# Substitutions in a nanobody against a polymorphic toxin type 30 domain-containing protein

The target is a polymorphic toxin type 30 domain-containing protein from Actinomycetes.

Target sequence: MRALKPDPNGGAQKGIEYKRKDPETGNTVRLRVHDKDGTAPEGSNAANGDVYRISIGGRYQDEAGNLYHRQVHNPNSPNYNAAAANRTHIPWPSQHPLPY

Starting nanobody, numbered sequentially along the chain: QVQLVESGGGSVQAGGSLRLSCAASGRTDDIVFMAWFRQAPGKERENVAVIIWDGDRAYYAESVKGRFTISRDNAKNTVYLQMNSLKPEDTAVYYCAAASFENLIRGRGIIYGYWGQGTQVTVSS

Structure prediction before any mutation:
Amino acid sequence: MRALKPDPNGGAQKGIEYKRKDPETGNTVRLRVHDKDGTAPEGSNAANGDVYRISIGGRYQDEAGNLYHRQVHNPNSPNYNAAAANRTHIPWPSQHPLPY
Amino acid sequence: QVQLVESGGGSVQAGGSLRLSCAASGRTDDIVFMAWFRQAPGKERENVAVIIWDGDRAYYAESVKGRFTISRDNAKNTVYLQMNSLKPEDTAVYYCAAASFENLIRGRGIIYGYWGQGTQVTVSS
Repeated sequence: MRALKPDPNGGAQKGIEYKRKDPETGNTVRLRVHDKDGTAPEGSNAANGDVYRISIGGRYQDEAGNLYHRQVHNPNSPNYNAAAANRTHIPWPSQHPLPY
Repeated sequence: QVQLVESGGGSVQAGGSLRLSCAASGRTDDIVFMAWFRQAPGKERENVAVIIWDGDRAYYAESVKGRFTISRDNAKNTVYLQMNSLKPEDTAVYYCAAASFENLIRGRGIIYGYWGQGTQVTVSS
């Protein structure tokens, strides 16, 4: 596990990344937890508080388990989807109970 | 594969303190997070604190920040919730939960795959 470096462009300033390989697929799995990002779009999860993100093989997961392209947050990419990008920044601690 | 057992619940007057424990057993080497949830009567279960197992980083709901501390005993696979300055609105059943690496990658968004049976905390005025 390692500390995230501060984003020089004013993004998330503090966080941590956990990384491990999935032994079944060889995919790199990343968990990233970071502080509230005051530069994120107004009303977004990242602007409102601390969030976590999970990526599996470079694709980002939302709370329903859907996986999105690594460029989902990039407005200059054909894979851009602002709503999906927001859903992959999951509030921490989670705001929603598990169905368990 | 992982069993969680809470203890330390009870009754206390407002302003008091309690310390909850959650002992983990079984295949605990795959745990990535441990968390405390609570459920008050008539309300949905809410996450109040999370600790990242390897990094000692802890995260709290706003309603408990500054009053509750989650910690772990590195030798005993045990997580604690120290609850100070307790209020009547903290009354709930408190549950310990664990997220494994397997849950993260195969749980389809459901990251807490293991739960304890719960321990009652009652805070009287």

All structures and outcomes here are computed predictions, not laboratory measurements.

## Step 1: Y59W+R108F+Y112L

Binder Tyr59 in CDR2 rests on target Val33, Trp92 and Pro93, while the binder's CDR3 residues Arg108 and Tyr112 only graze the surface.

The variant ranks lower, so the starting nanobody remains the working design. The pose shifts, the new tryptophan misses target Val33, and binder Leu112 finds no lasting partner. Any of the three substitutions could be responsible.

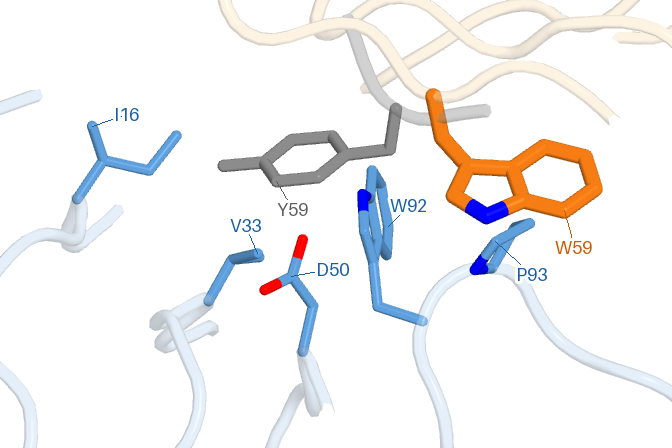
Y59W near target Ile16, Val33, Asp50, Trp92 and Pro93, with the old side chain gray, the new one orange and target residues blue. These views use one predicted model apiece and draw its polar contacts as dashes; some don't hold up in repeat predictions, and the text doesn't count them.

## Step 2: D54I+R57I+R108Y

In the binder's CDR2, Asp54 skims target Met1 and Tyr18, and Arg57 lies against target Ile16. Binder Arg108 brushes target Glu63 through Gly65.

Predicted affinity is essentially unchanged, and the working design stays. Both isoleucines reach target Met1, and the one at position 54 also meets target Tyr18, but these nonpolar contacts bring no evident net benefit.

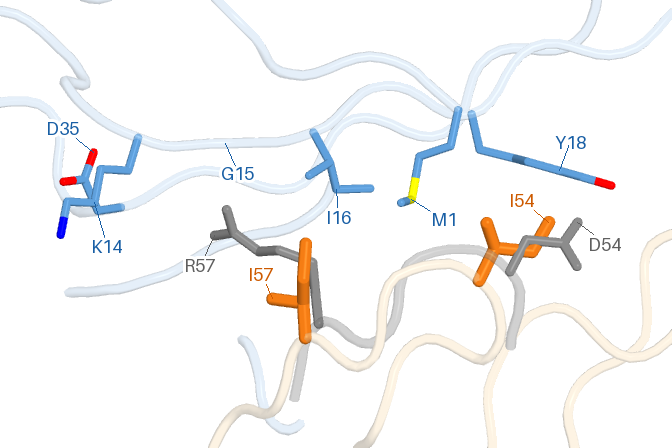
R57I and D54I near target Met1, Ile16 and Tyr18.

## Step 3: I105Q+R108M

Binder Ile105 in CDR3 sits against target Asp22 and Val29, while binder Arg108 is peripheral.

This pair ranks lower. The glutamine keeps only target Val29, the methionine has no stable contact, and in the shifted pose binder Arg106 loses its salt bridge to target Asp22. A polar amide may suit position 105 poorly, though it is not tested alone.

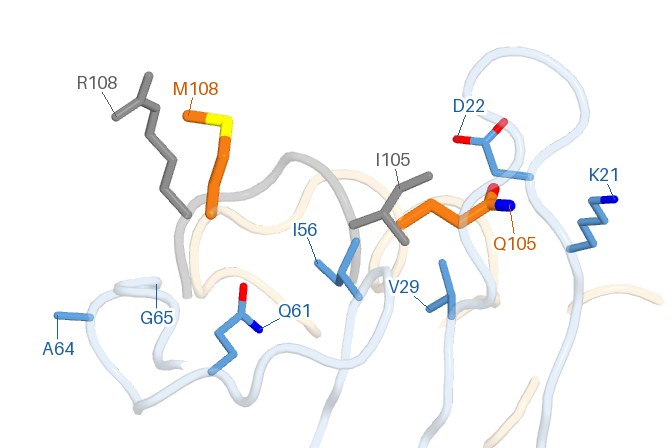
I105Q and R108M with target Asp22, Val29, Ala64 and Gly65.

## Step 4: Y59K+L104F

Binder Tyr59 covers target Val33, Trp92 and Pro93. Binder Leu104 in CDR3 lightly touches target Ile54, Ile56 and Gln61.

The ranking hardly moves, and neither substitution is kept. The lysine pairs with target Asp50, while the phenylalanine meets target Leu31, Tyr52 and Ile54. Contacts lost elsewhere, at target Ile16 and Asp22, may offset these gains.

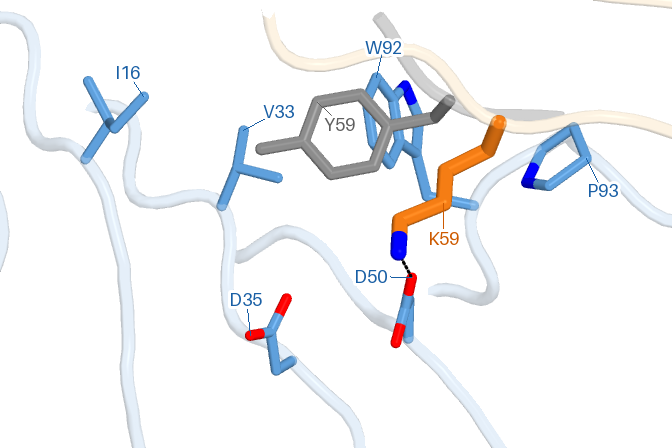
Y59K among target Val33, Asp50, Trp92 and Pro93.

## Step 5: I51V+F101W+I105L

In the binder's CDR3, Phe101 lies on target Arg20, Lys21, Asp22 and Val29, sharing the last two with binder Ile105. Binder Ile51 in CDR2 has no persistent target contact.

Predicted affinity is higher, and this becomes the working design. The pose adjusts, and the tryptophan spans target Tyr18, Lys19, Arg20, Val29 and Leu31. The leucine keeps its predecessor's partners, and the valine stays out of the interface. Broader coverage of the target's strands by the indole is a plausible cause, but the three substitutions share the credit.

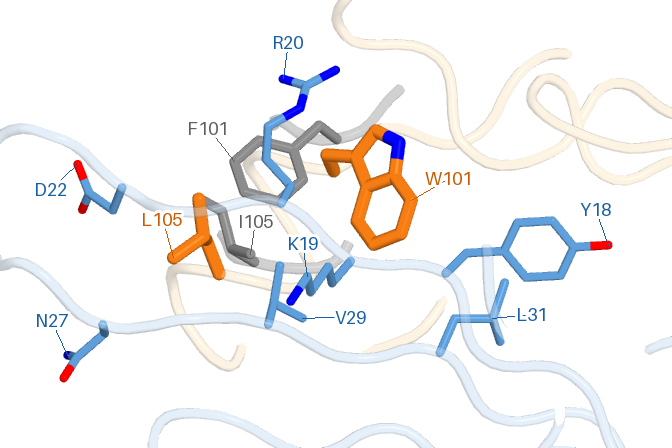
F101W and I105L against target Tyr18, Arg20, Asp22, Val29 and Leu31.

## Step 6: D29K+G55W+L104F

Binder Asp29 in CDR1 makes a backbone hydrogen bond to target Arg20, and binder Gly55 grazes target Tyr18. Binder Leu104 now contacts target Ile54 and makes a backbone hydrogen bond to target Gln61.

The combination ranks lower. Both hydrogen bonds disappear, although the new tryptophan reaches target Lys14 through Ile16 and Val33. The added surface apparently fails to repay the losses, and a lysine near target Arg20 may bring repulsion.

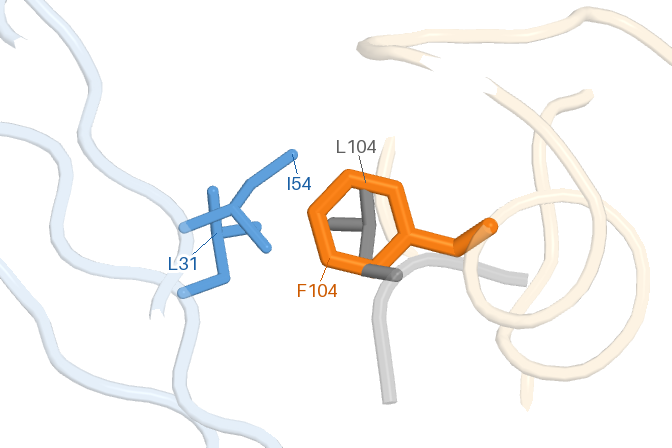
L104F near target Leu31 and Ile54, with the old binder overlaid on the new pose.

## Step 7: F33W

Binder Phe33 in CDR1 sits among target Leu31, Tyr52 and Trp92.

Tryptophan ranks higher and joins the working design. It retains target Tyr52 and Trp92 as the pose shifts, and binder Asp30 regains a salt bridge to target Arg20 that was lost in step 5. The larger ring probably fits its aromatic neighbors better and helps reseat the binder.

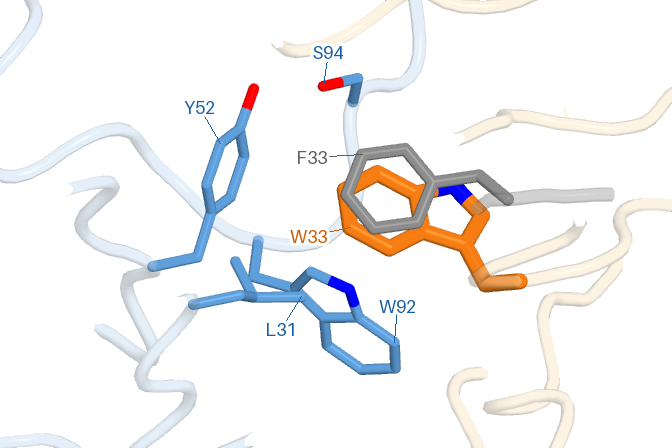
F33W beside target Leu31, Tyr52, Trp92 and Ser94.

## Step 8: D54N

Binder Asp54 now forms a backbone hydrogen bond to target Tyr18.

Predicted affinity stays about level, so aspartate remains. Asparagine makes the same bond, suggesting that the negative charge matters little here.

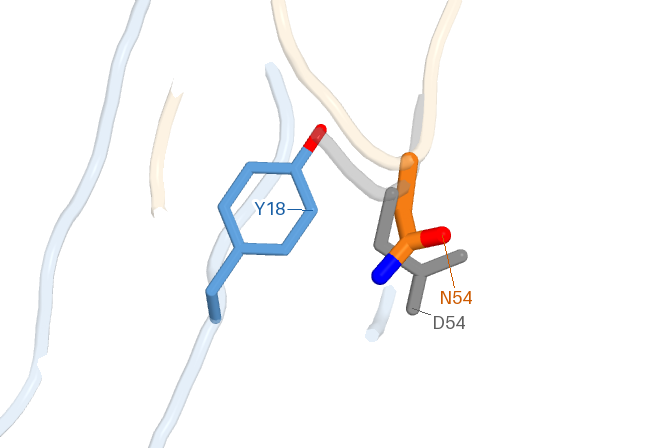
D54N next to target Tyr18.

## Step 9: V50T+I52L

In CDR2, binder Val50 touches target Trp92 and Pro93, and binder Ile52 touches target Tyr18 and Trp92.

The pair ranks higher and is carried forward. Both positions keep their partners, so local contacts do not explain the gain. Elsewhere, binder Asn47 in the framework takes over from binder Tyr59 in hydrogen bonding to target Gln95.

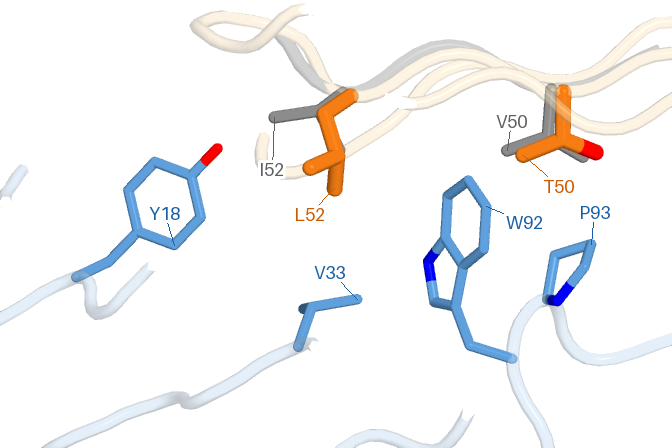
I52L and V50T with target Tyr18, Val33, Trp92 and Pro93.

## Step 10: W33F

Binder Trp33, which lies against target Tyr52 and Trp92, reverts to phenylalanine.

Predicted affinity is much lower. The smaller ring trades target Tyr52 for Leu31, and the binder's framework loses contacts with target Gln95 and Pro97. As in step 7, the indole seems to support the interface beyond its immediate neighbors.

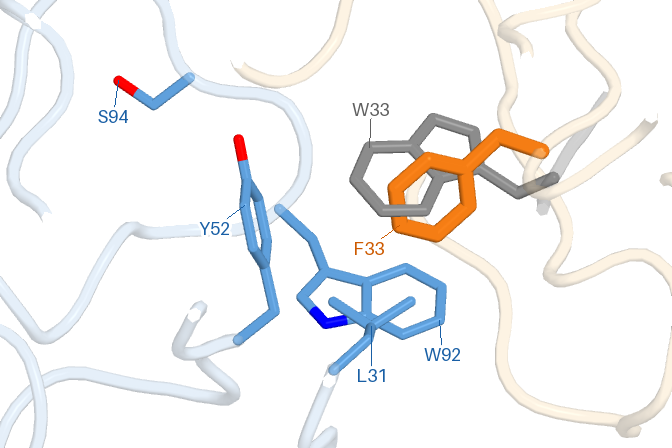
W33F among target Leu31, Tyr52, Trp92 and Ser94.

## Step 11: W33V+R57L

Binder Trp33 contacts target Tyr52 and Trp92. Binder Arg57 now forms a salt bridge with target Asp50, hydrogen bonds to the backbone of target Lys14, and leans on target His34 and Trp92.

The variant ranks far lower. In a shifted pose, valine reaches only target Trp92 and leucine only target Ile16. Lost aromatic surface and lost polar bonds could both contribute.

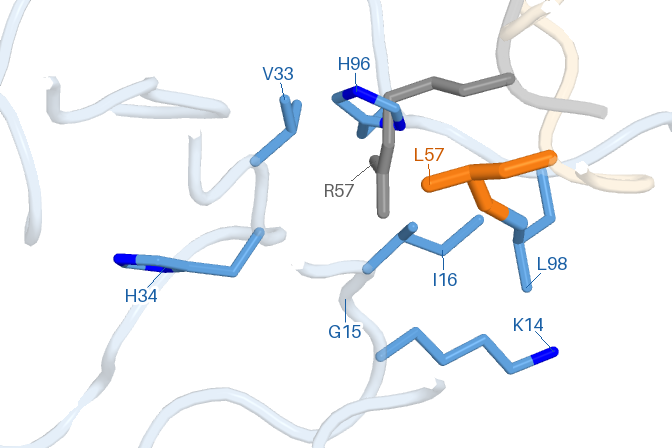
R57L near target Lys14, Ile16, Val33 and His34.

## Step 12: W33Y

Tyrosine replaces binder Trp33 beside target Tyr52 and Trp92.

The result is a far lower predicted affinity. The binder adopts a different pose, with the tyrosine touching target Trp92 and Pro97 and hydrogen bonding to the latter's backbone. Aromatic character alone appears insufficient, and the indole's size and shape probably matter.

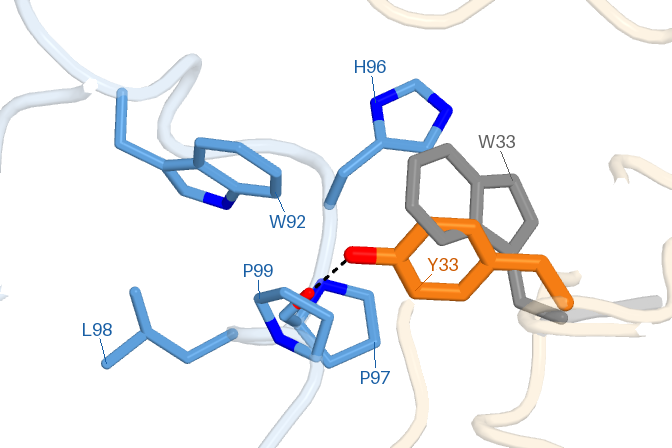
W33Y near target Trp92, His96 and Pro97, with the old binder superimposed on the new pose.

## Step 13: L104A

Binder Leu104 nestles against target Tyr52 and Ile54 and has its backbone hydrogen bond to target Gln61.

Alanine ranks lower. The hydrogen bond survives but both side-chain contacts vanish, which suggests that leucine's hydrophobic bulk contributes in its own right.

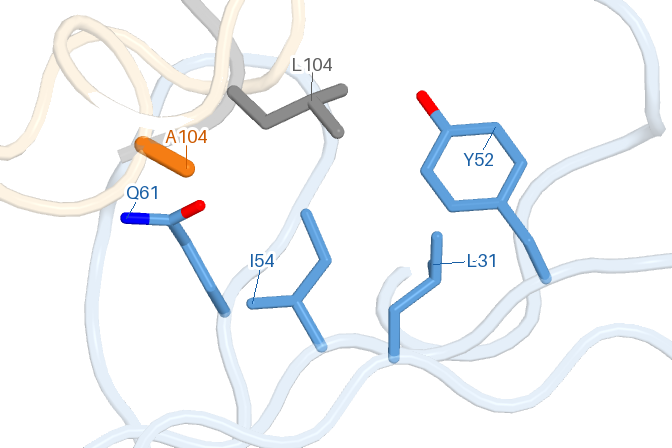
L104A with target Leu31, Tyr52, Ile54 and Gln61.

## Step 14: L104Y+I111L

Binder Leu104 engages target Tyr52, Ile54 and Gln61. Farther along CDR3, binder Ile111 rests on target Ser94.

Together the substitutions rank much lower. The tyrosine keeps only target Ile54, and the new leucine moves to target Pro99. A rigid phenol may fit poorly at position 104, though I111L could share the blame.

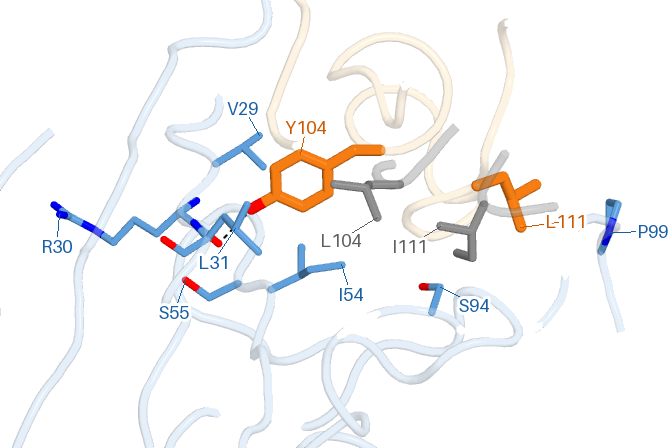
L104Y and I111L near target Leu31, Ile54, Ser94 and Pro99.

## Step 15: L104W

Binder Leu104 changes alone at its site by target Tyr52, Ile54 and Gln61.

With tryptophan, predicted affinity is far lower. The indole touches target Leu31, Tyr52, Trp92, Pro93 and His96, yet the bond to target Gln61 is gone, as is the backbone pairing of binder Gly109 with target Glu63. The large ring likely gains its contacts at the expense of the loop's backbone fit.

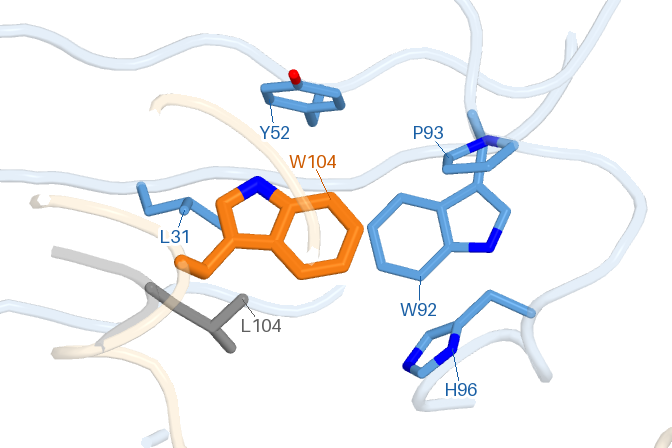
L104W among target Leu31, Tyr52, Trp92, Pro93 and His96, with the old binder overlaid on the new pose.

## Step 16: Y59L

Binder Tyr59 lies across target Trp92, Pro93 and Gln95.

Leucine ranks far below the working design. It exchanges target Gln95 for Asp50, and framework contacts with target Gln95 and Pro97 disappear. A flat ring probably suits this proline-rich loop better than a branched chain, which also offers the acid no polar partner.

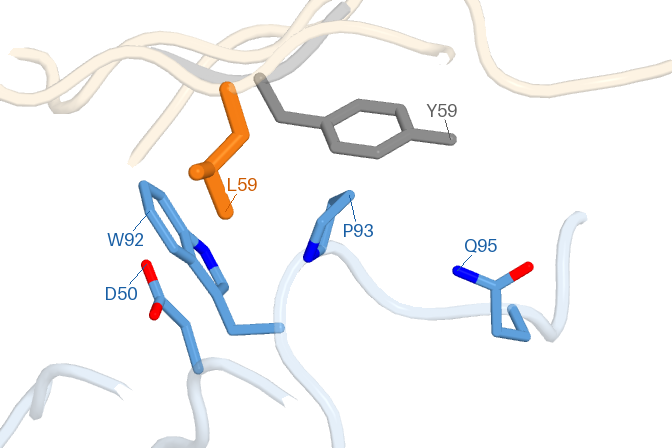
Y59L beside target Asp50, Trp92, Pro93 and Gln95.

## Step 17: G55F+A58G+L104F

In CDR2, binder Gly55 skims target Met1, Ile16 and Tyr18, and binder Ala58 brushes target Trp92. Binder Leu104 meets target Tyr52, Ile54 and Gln61.

Predicted affinity comes out lower. Binder Phe55 gains target Ile16 and Val33, but binder Phe104 misses target Tyr52, and hydrogen bonds to target Lys14 and Glu63 are lost. As in step 6, bulk at position 55 may disturb binder Arg57, though neither step isolates that effect.

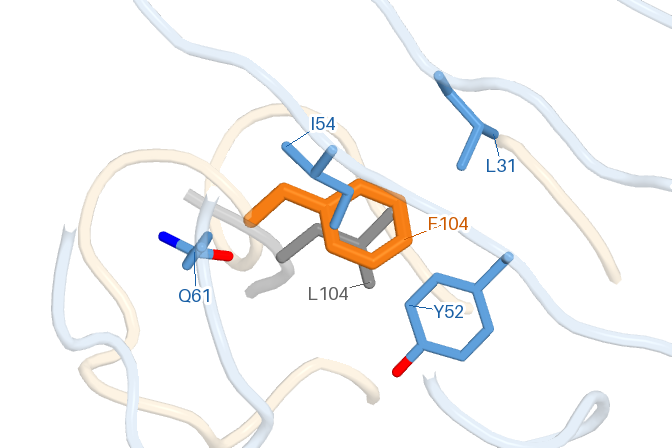
L104F with target Leu31, Tyr52, Ile54 and Gln61.

## Step 18: L52Y+L104F+L105G

Binder Leu52 bridges target Tyr18 and Trp92, binder Leu104 adjoins target Tyr52 and Ile54, and binder Leu105 covers target Asp22, Val29 and Ile56.

This set ranks much lower. The pose moves, taking the new tyrosine to target Met1 and Pro99. The phenylalanine lacks the bond to target Gln61, and the glycine scarcely reaches the surface. Disrupting several aliphatic contacts at once is the likely cost.

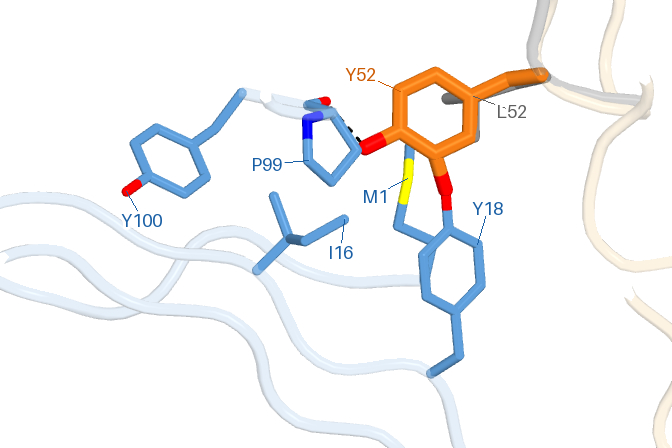
L52Y near target Met1, Tyr18 and Pro99, with the old binder superimposed on the new pose.

## Step 19: V32F+D54N+Y59R

Binder Val32 in CDR1 touches target Leu31, binder Asp54 now only grazes target Met1 and Tyr18, and binder Tyr59 covers target Trp92, Pro93 and Gln95.

Predicted affinity is much lower. The phenylalanine adds target Tyr18 and the arginine forms salt bridges with target Asp35 and Asp50, but binder positions 47 and 59 both lose target Gln95. Since D54N alone is roughly neutral in step 8, the other two substitutions are the likelier causes.

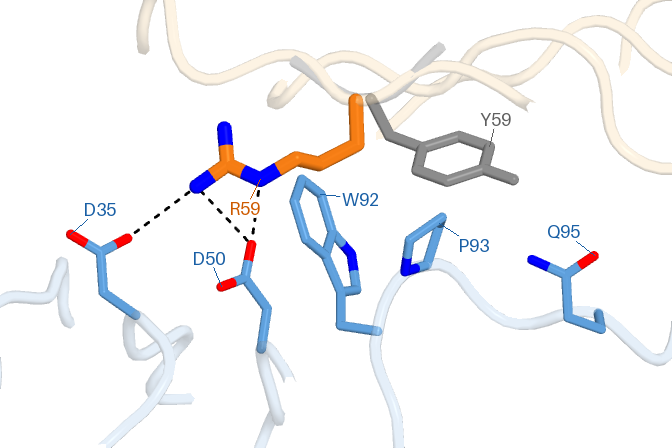
Y59R among target Asp35, Asp50, Trp92, Pro93 and Gln95.

## The resulting design: F33W+V50T+I51V+I52L+F101W+I105L

The best design combines steps 5, 7 and 9. It ranks far higher than the starting nanobody, and its interface is predicted with confidence.

Final sequence: QVQLVESGGGSVQAGGSLRLSCAASGRTDDIVWMAWFRQAPGKERENVATVLWDGDRAYYAESVKGRFTISRDNAKNTVYLQMNSLKPEDTAVYYCAAASWENLLRGRGIIYGYWGQGTQVTVSS

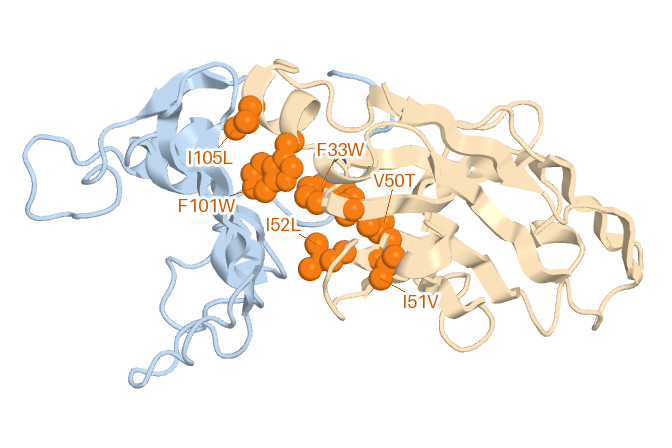
The final complex, with the target pale blue, the binder pale orange and side chains that differ from the start as orange spheres.

## What this target wants from a binder

The predictions favor aromatic and aliphatic side chains fitted to the target's strands and its loop around Trp92. Single substitutions give the clearest support to three binder residues: Trp33 against target Tyr52 and Trp92, Tyr59 across target Trp92, Pro93 and Gln95, and Leu104 against target Tyr52 and Ile54.

Binder Trp101 and Leu105 on the strands, and Thr50 and Leu52 beside target Trp92, are favored too, though only as parts of groups. Around this core, the modelled interface pairs binder Asp30 with target Arg20, binder Arg57 with target Asp50, and binder Arg106 with target Asp22 and Glu24.

The predictions argue against a smaller side chain at binder position 33, leucine at 59, and either alanine or tryptophan at 104. Extra contacts or salt bridges do not by themselves raise predicted affinity. Designs tend to rank lower when they give up the CDR3 backbone bonds to target Gln61 and Glu63 or the framework contacts with target Gln95 and Pro97.